# Side-chain preferences of a minibinder for a Streptomyces SCP2 domain

## The starting interface

The starting design, a 64-residue minibinder, lays its second and third helices and the loop between them against the SCP2 sterol-binding domain-containing protein of Streptomyces. Nothing here rests on binding measurements, since every structure and effect is computed.

Target: MDQIANGRIYVAIFSSPEAAEEIFGKLFGILRDDEEFTSRLRKHHMSVRLTQTDPDCRIYISADELVIGSAAPEQATITIRMSSDTAHALWLGKLMMPTAIATRKVRIQGKVARVLDLVPILRPAFDRYPDIAKQAGLPV

Starting design: NEEDEELERELRKELKKKFPDVSEEEYKILLKFAKILYKNDEDGETPKEIVEIVIKEFLWFLFR

Computed backbone of the complex, before any changes:
Amino acid sequence: MDQIANGRIYVAIFSSPEAAEEIFGKLFGILRDDEEFTSRLRKHHMSVRLTQTDPDCRIYISADELVIGSAAPEQATITIRMSSDTAHALWLGKLMMPTAIATRKVRIQGKVARVLDLVPILRPAFDRYPDIAKQAGLPV
Amino acid sequence: NEEDEELERELRKELKKKFPDVSEEEYKILLKFAKILYKNDEDGETPKEIVEIVIKEFLWFLFR
């Protein structure tokens, strides 16, 4: 809890990998429970592996499962890499995906056209993330 | 190269039609986004299909 250990506010957005896993696990849990999102993954036989860094947060989501952490499968039809700070900015709407990819803050490989079709149906997660982040004490 | 030129032609055509007021800076970002998507796409999407995706994403972020 370095943000309150000595009365100083440290600049890191996420205090630990465990904090990131809790926050993004809750967020991706919303998508896992959303029928429009999961049916789209099933229809197109899609799986997504997201590797976030600084701190580490590894996420795998398919139509049938969500796995967070070191057990997350490495292989998926789409792989995405970004920092956890970039993920935070994206989910807050402070960074737009075209800009993130153009500036190489997000690296994406695989069936990229299919995952970008998912962006419009991520609205339930976009709607909830600011409150999730605020409740966890993150800057919004 | 020839695919990059086709991406540019298709993107300028679609932006002129749908977003005539897009800035040169926005255009450069969208073109770079299109080139990266095309390079990393494993589904064999054509430049025209990639540009359609880019325009769809740009619309979504403008009007969400």
């Amino acid at each position: 809890m370095d943000q309150i250990a000595n009365g100083r506010i440290y600049v890191a957005i996420f205090s630990s990998p465990e904090a990131a896993e809790e926050i993004f696990g809750k967020l991706f849990g919303i998508l896992r429970d959303d029928e429009e999102f999961t049916s789209r993954l099933r229809k197109h036989h899609m799986s997504v592996r997201l590797t976030q860094t600084d701190p580490d947060c590894r996420i795998y989501i398919s139509a049938d499962e969500l796995v967070i952490g070191s057990a997350a499968p490495e292989q998926a039809t789409i792989t995405i890499r970004m920092s956890s700070d970039t993920a935070h900015a994206l989910w807050l709407g402070k960074l737009m995906m075209p800009t993130a990819i153009a500036t190489r803050k997000v690296r994406i490989q695989g069936k990229v056209a299919r995952v970008l079709d998912l962006v419009p149906i991520l609205r339930p997660a976009f709607d909830r993330y600011p409150d999730i982040a605020k409740q966890a004490g993150l800057p919004v | 190269n020839e695919e990059d030129e086709e991406l540019e032609r298709e993107l300028r055509k679609e932006l002129k039609k749908k977003f005539p007021d897009v800035s040169e800076e926005e255009y450069k970002i969208l073109l770079k986004f299109a080139k990266i998507l095309y390079k990393n796409d494993e589904d064999g999407e054509t430049p025209k299909e990639i540009v359609e995706i880019v325009i769809k994403e740009f619309l979504w972020f403008l009007f969400r």

The binder's Phe33, Ile36, Leu37, Ile53, Trp60 and Phe61 cover a largely hydrophobic target surface that includes Pro98, Ile101, Val112, Leu116 and Val119. Its acidic loop meets target residues 110 to 114. Target residues discussed here are numbered 96 or above, and all substitutions are in the binder. Each mutant is made from, and compared with, the best design so far, called the incumbent.

## The loop and its flanking helices

I36V/E42V alters Ile36, which rests against target Ile101 and Ala102, and Glu42, whose backbone hydrogen-bonds to that of Gly110. The mutant is predicted to bind more weakly and is dropped. It cannot be placed reliably on the target, and the two effects cannot be separated.

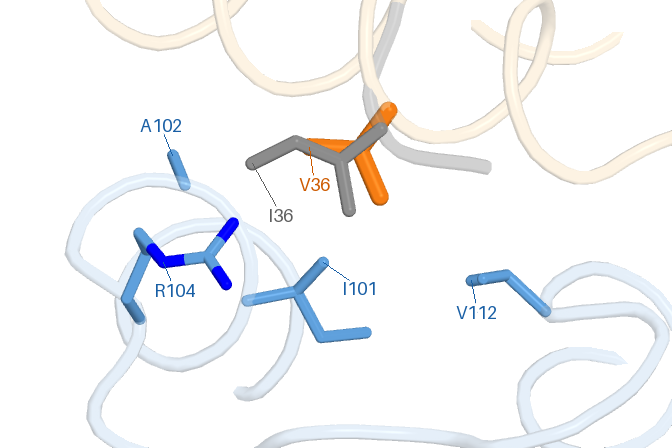
I36V near target Ile101, Ala102 and Val112, with old side chains gray, new ones orange and target residues blue. Only one of the repeated predictions is pictured each time, with dashes for its possible hydrogen bonds; only those that persist from model to model count as bonds in the text.

E42L changes only the Gly110 partner. It is predicted to weaken binding and is discarded. The binding mode is again uncertain, but this loop position may prefer a polar side chain, even though its hydrogen bond uses the backbone.

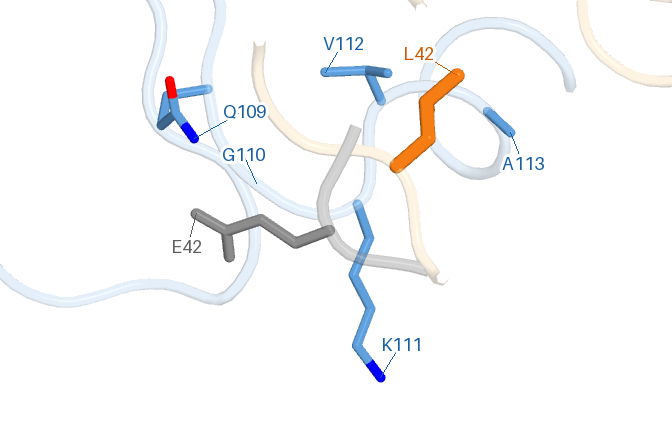
E42L, laid on the incumbent's pose, near target Gln109, Gly110 and Lys111.

In helix 3, I53V/K56R replaces Ile53, which touches target Ala113 and Leu116, and Lys56, which forms a salt bridge with Asp117. Predicted binding is about the same, so the incumbent stays. Val53 retains only Leu116 and Arg56 keeps the bridge, so most of the original chemistry survives.

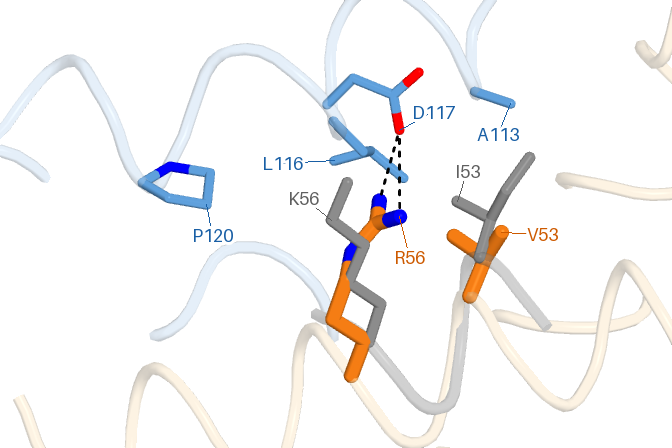
I53V/K56R beside target Ala113, Leu116 and Asp117.

D41N neutralizes an aspartate lying against target Val112. Binding is predicted to be essentially unchanged, and the mutant is not kept. Asn41 has no persistent contact, suggesting that neither the charge nor the contact matters much here.

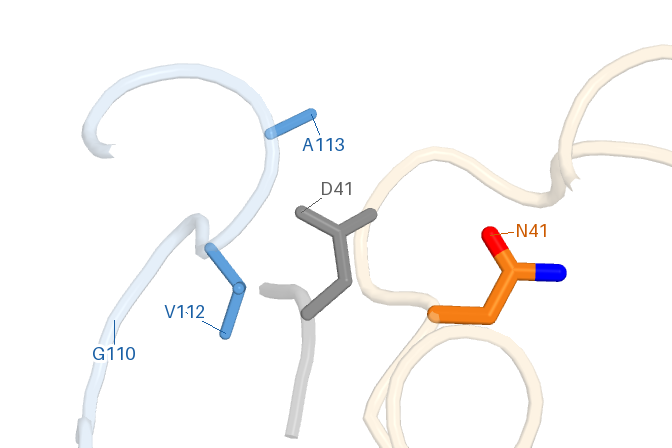
D41N near target Gly110, Val112 and Ala113.

I36A trims the side chain that meets target Ile101 and Ala102. This mutant is predicted to bind more tightly and becomes the incumbent. Ala36 only grazes Ile101, but binder Asn40 gains a backbone hydrogen bond with Gly110. Less bulk may let the end of helix 2 settle closer.

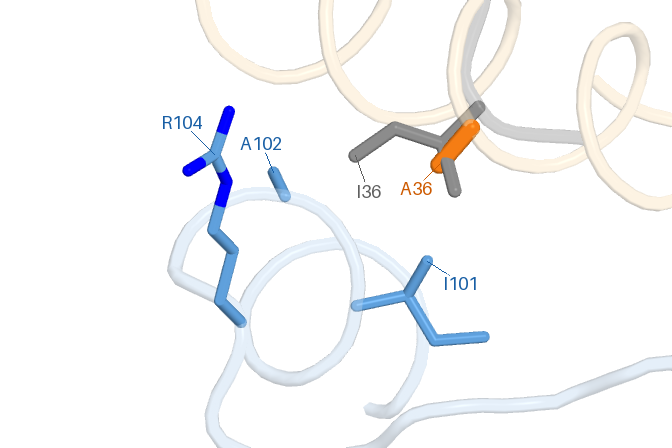
I36A opposite target Ile101 and Ala102.

Next door, L37F puts a ring in place of the leucine touching target Val112 and Leu116. It is predicted to weaken binding greatly and is rejected. No dependable complex emerges, plausibly because the space suits leucine's shape and cannot take a rigid ring.

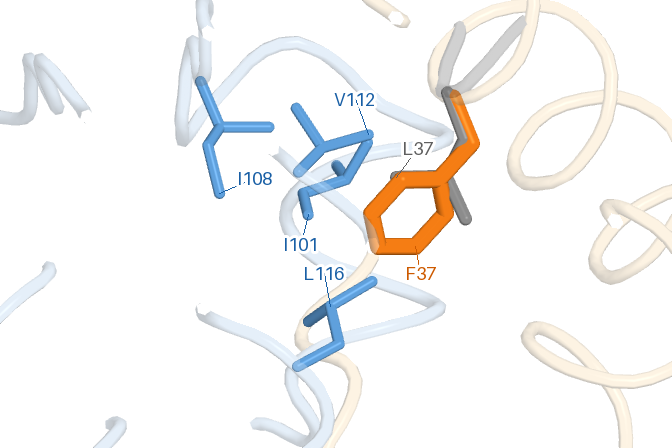
L37F, laid on the incumbent's pose, among target Ile101, Ile108, Val112 and Leu116.

## The far end of helix 3

L59I/L62K changes two leucines that have no lasting contact with the target. The pair is predicted to strengthen binding and is carried forward. Neither new residue engages the target, although binder Asp43 gains a salt bridge with Lys111. Any effect is presumably indirect, and neither substitution can be credited alone.

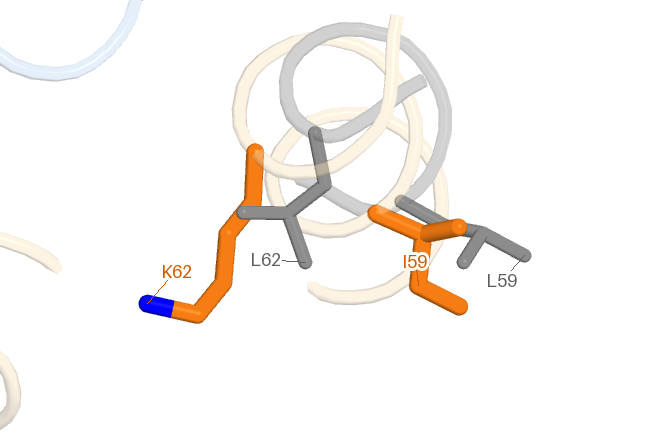
L59I/L62K, with no target residue close enough to be drawn.

## Around target Val112 and Gly110

L37F/D41S combines phenylalanine at the Val112 and Leu116 contact with serine in place of Asp41, another neighbor of Val112. The mutant is predicted to bind far more weakly and is set aside. Its placement is unresolved, and the ring alone could account for that.

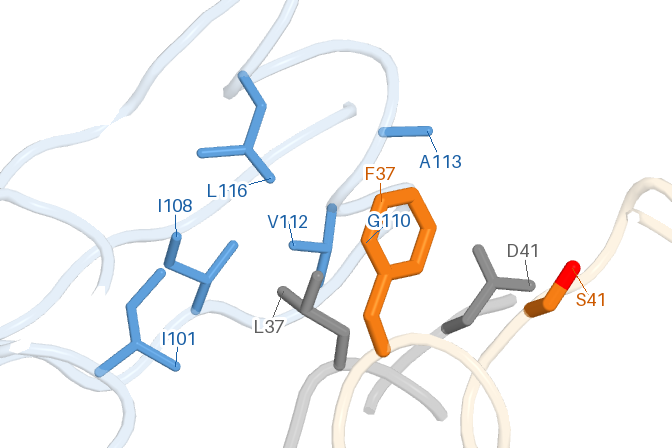
L37F/D41S near target Val112 and Leu116.

L37N/D41S changes the same two residues, this time with a small amide at position 37. Much weaker binding is predicted, and the incumbent stands. The complex is poorly defined. Asparagine would be a poor match for these hydrocarbon neighbors, though Ser41 may contribute.

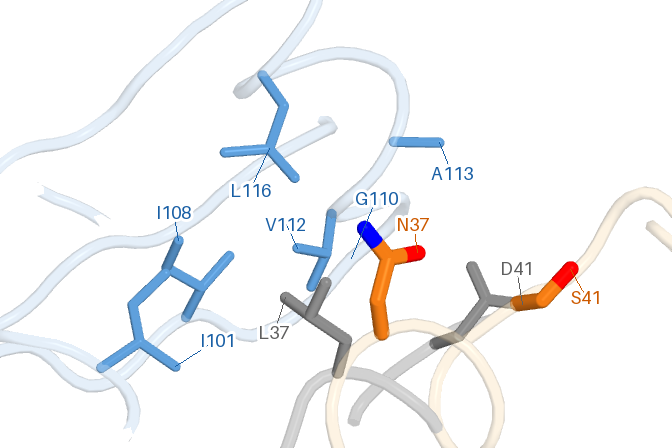
L37N/D41S near target Val112 and Leu116.

L37E/E42P replaces that leucine together with Glu42, which in the incumbent hydrogen-bonds to target Gln109 as well as Gly110. This pair is predicted to weaken binding severely and is not retained. Without a trustworthy structure, two explanations stay open: glutamate may bury a charge, and proline lacks a backbone NH and restricts the loop.

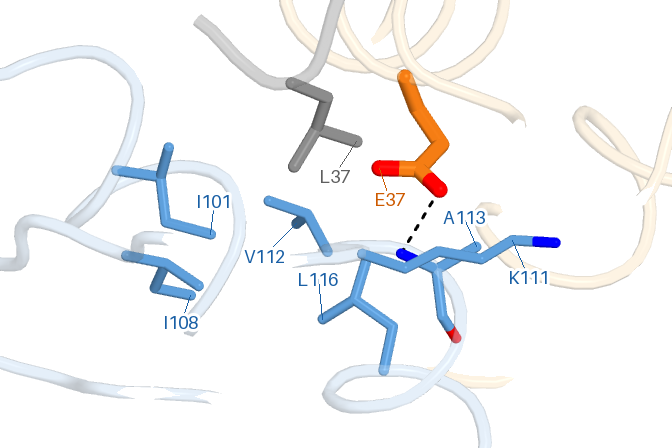
L37E among target Ile101, Ile108, Val112 and Leu116.

E42H/W60D alters Glu42 again and removes the tryptophan lying on target Val119 and Pro120. It is predicted to bind much more weakly and is abandoned. No convincing arrangement is found. Trading a broad ring for a short acid probably costs hydrophobic burial, but His42 may share the blame.

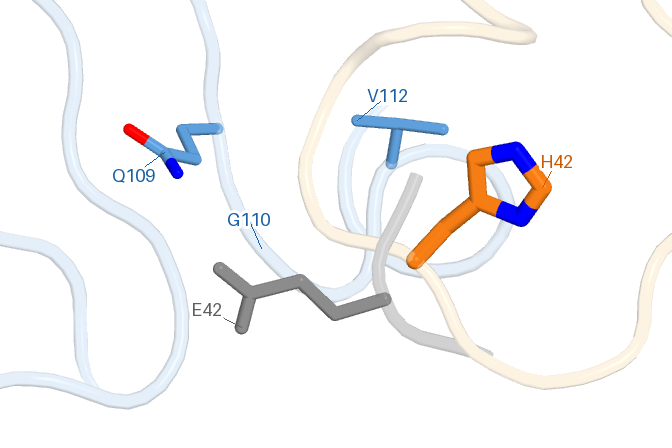
E42H, laid on the incumbent's pose, near target Gln109, Gly110 and Val112.

## The contacts at target Ala102 and Leu116

K32L replaces a lysine that leans on target Ala102. It is predicted to leave binding about as it was, so Lys32 stays. Leucine keeps the contact, suggesting that a hydrocarbon stretch suffices. Binder Glu42 loses its bond to Gln109 at no evident cost.

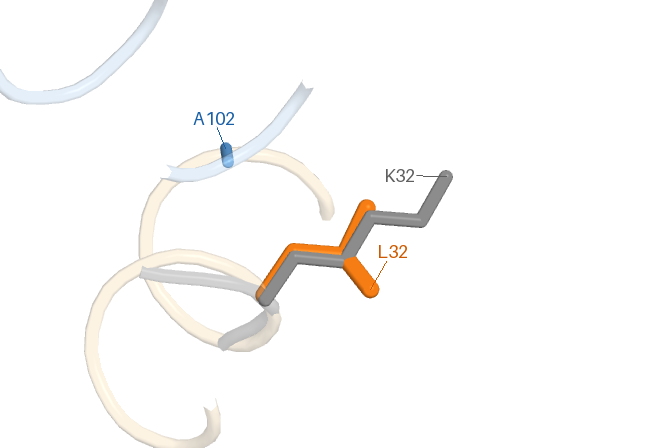
K32L beside target Ala102.

D41N/E57N turns two acids into amides, Asp41 beside target Val112 and Glu57 against Leu116. The mutant is predicted to bind far more weakly and is discarded. Asn57 still touches Leu116, Asn41 leaves Val112, and the Glu42 bond to Gln109 disappears. Since D41N alone was neutral earlier, the likelier cause is Asn57, short, polar and poorly suited to a helix.

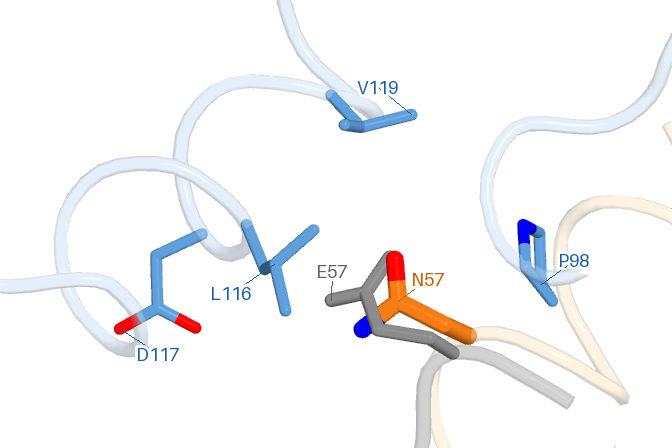
E57N near target Pro98, Leu116 and Val119.

D41I/E57M makes the same two positions hydrophobic. A large loss of binding is predicted, and the pair is dropped. The binder has no well-defined position, so it is unclear whether a branched residue in the loop or methionine near Leu116 is responsible.

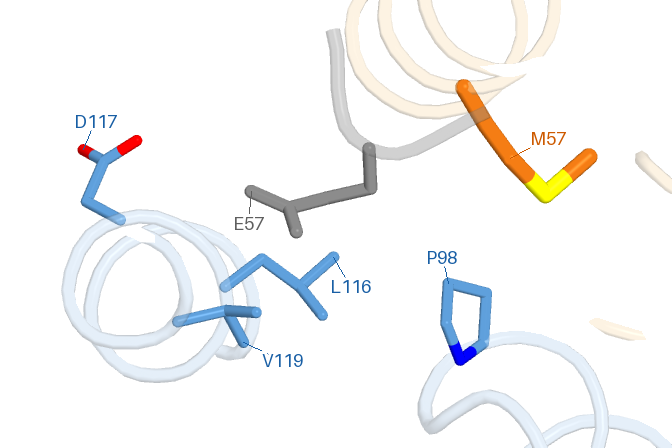
E57M near target Pro98, Leu116 and Val119.

E45T/E57I replaces Glu45, which only brushes target Ala113, and Glu57 against Leu116. This mutant is predicted to bind more tightly and takes over as incumbent. Thr45 remains marginal, while Ile57 reaches Val115. Binder Asn40 and Asp41 gain hydrogen bonds to the backbones of Ile108 and Val112, and Lys56 meets Leu116. Three contacts lapse: Leu37 with Leu116, Glu42 with Gln109, and the Asp43 salt bridge with Lys111. Isoleucine plausibly suits this nonpolar patch better than an acid, but its share is not isolated.

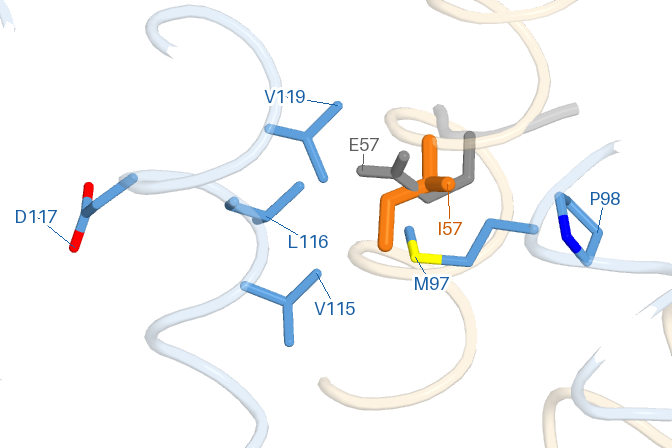
E57I near target Val115, Leu116 and Val119.

## Helix 1 and the C-terminus

L15S changes a helix 1 leucine that does not engage the target. It is predicted to strengthen binding and is adopted. Ser15 also stays clear, but binder Phe58 now touches Pro98. The helices may shift slightly, though the contacts do not establish a mechanism.

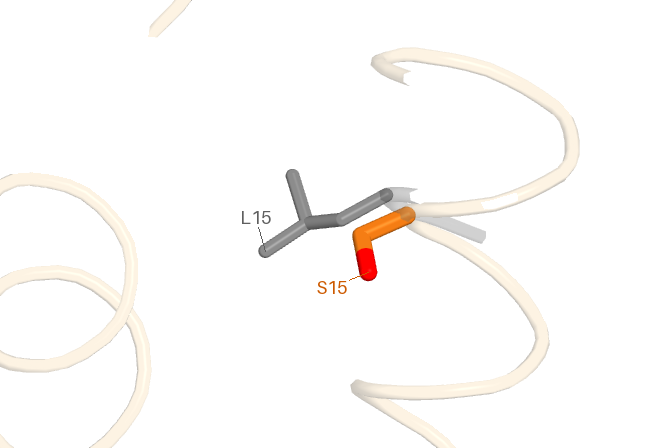
L15S, with no target residue close enough to be drawn.

R64L replaces the terminal arginine, which just reaches target Arg123. Weaker binding is predicted, and the arginine is kept. Leu64 is equally peripheral, so the contacts leave this result unexplained.

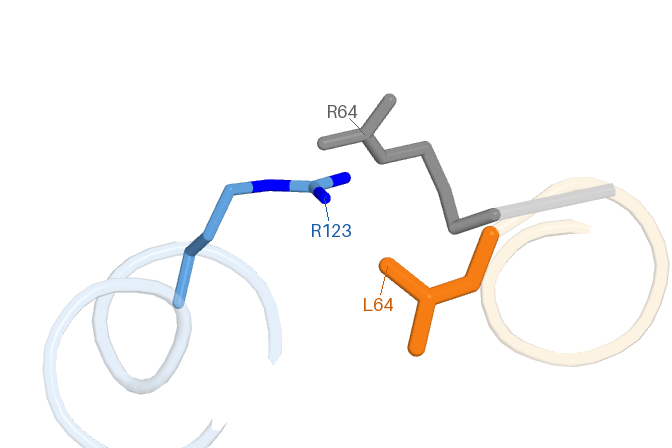
R64L near target Arg123.

## Around target Pro98

F33L removes the ring resting on target Pro98 and Ile101. The mutant is predicted to bind more weakly and is rejected. Leu33 keeps both partners, but binder Ile29 loses Pro98, Ile57 loses Leu116 and Phe61 loses Phe126. The larger ring may seat the neighboring side chains.

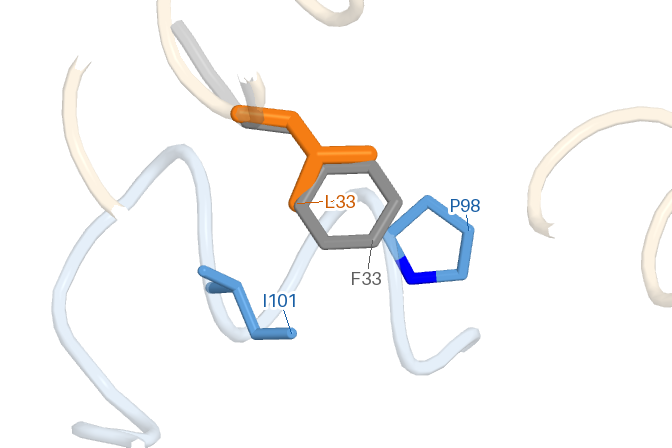
F33L against target Pro98 and Ile101.

F61E puts an acid in place of the ring that spans target Met96, Met97, Pro98, Val119 and Phe126. It is predicted to weaken binding, and the incumbent remains. Glu61 retains only the methionines and hydrogen-bonds to the Met97 backbone. Binder Ile57 exchanges Val115 for Pro98, which Phe58 loses. The new bond apparently cannot repay the lost hydrophobic cover.

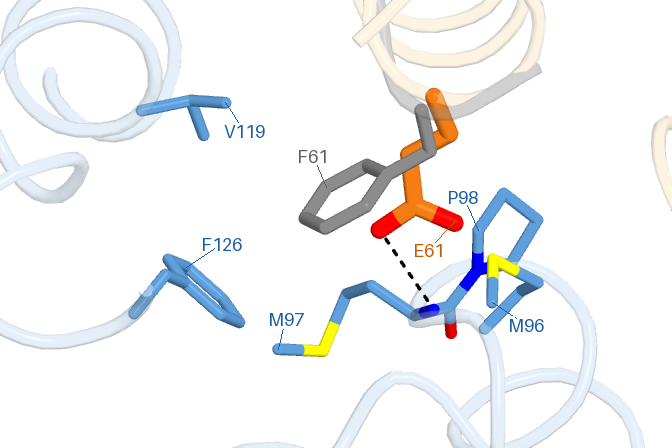
F61E among target Met96, Met97, Pro98, Val119 and Phe126.

## What the target asks of a binder

The best design carries L15S/I36A/E45T/E57I/L59I/L62K. It has a confidently modelled interface and is predicted to bind far more tightly than the start.

Final design: NEEDEELERELRKESKKKFPDVSEEEYKILLKFAKALYKNDEDGTTPKEIVEIVIKIFIWFKFR

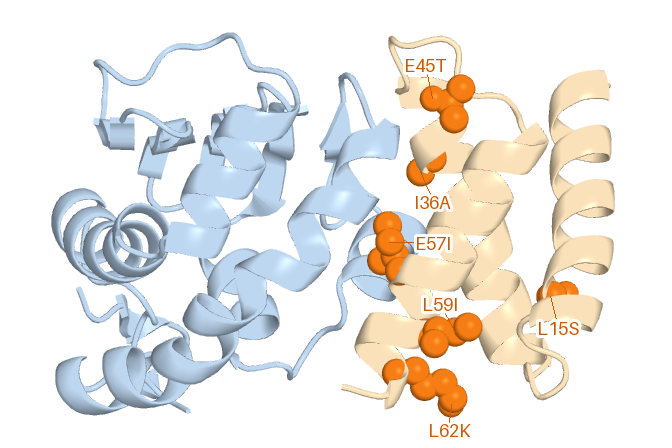
The final complex, with the target pale blue, the binder pale orange and side chains that differ from the start as orange spheres.

The predictions favor a closely fitted hydrophobic center, with phenylalanine at binder positions 33 and 61 around target Pro98, leucine at 37 against Val112, and a small residue at 36. Trp60 over Val119 and Pro120 and Ile57 against Val115 and Leu116 also appear suitable, although both positions were varied only in pairs.

Beside this center, the favored design has binder Asn40, Asp41 and Glu42 hydrogen-bonding to the target backbone at Ile108, Gly110 and Val112. Positions 32, 53 and 56 tolerate the substitutions tried. Away from the interface, the predictions favor Ser15 and the Ile59 and Lys62 pair, for uncertain reasons.

They argue against a ring at 37, leucine at 33, 42 or 64, and an acid at 61. On the weaker evidence of paired substitutions, polar residues at 37, asparagine at 57 and an acid at 60 are also best avoided.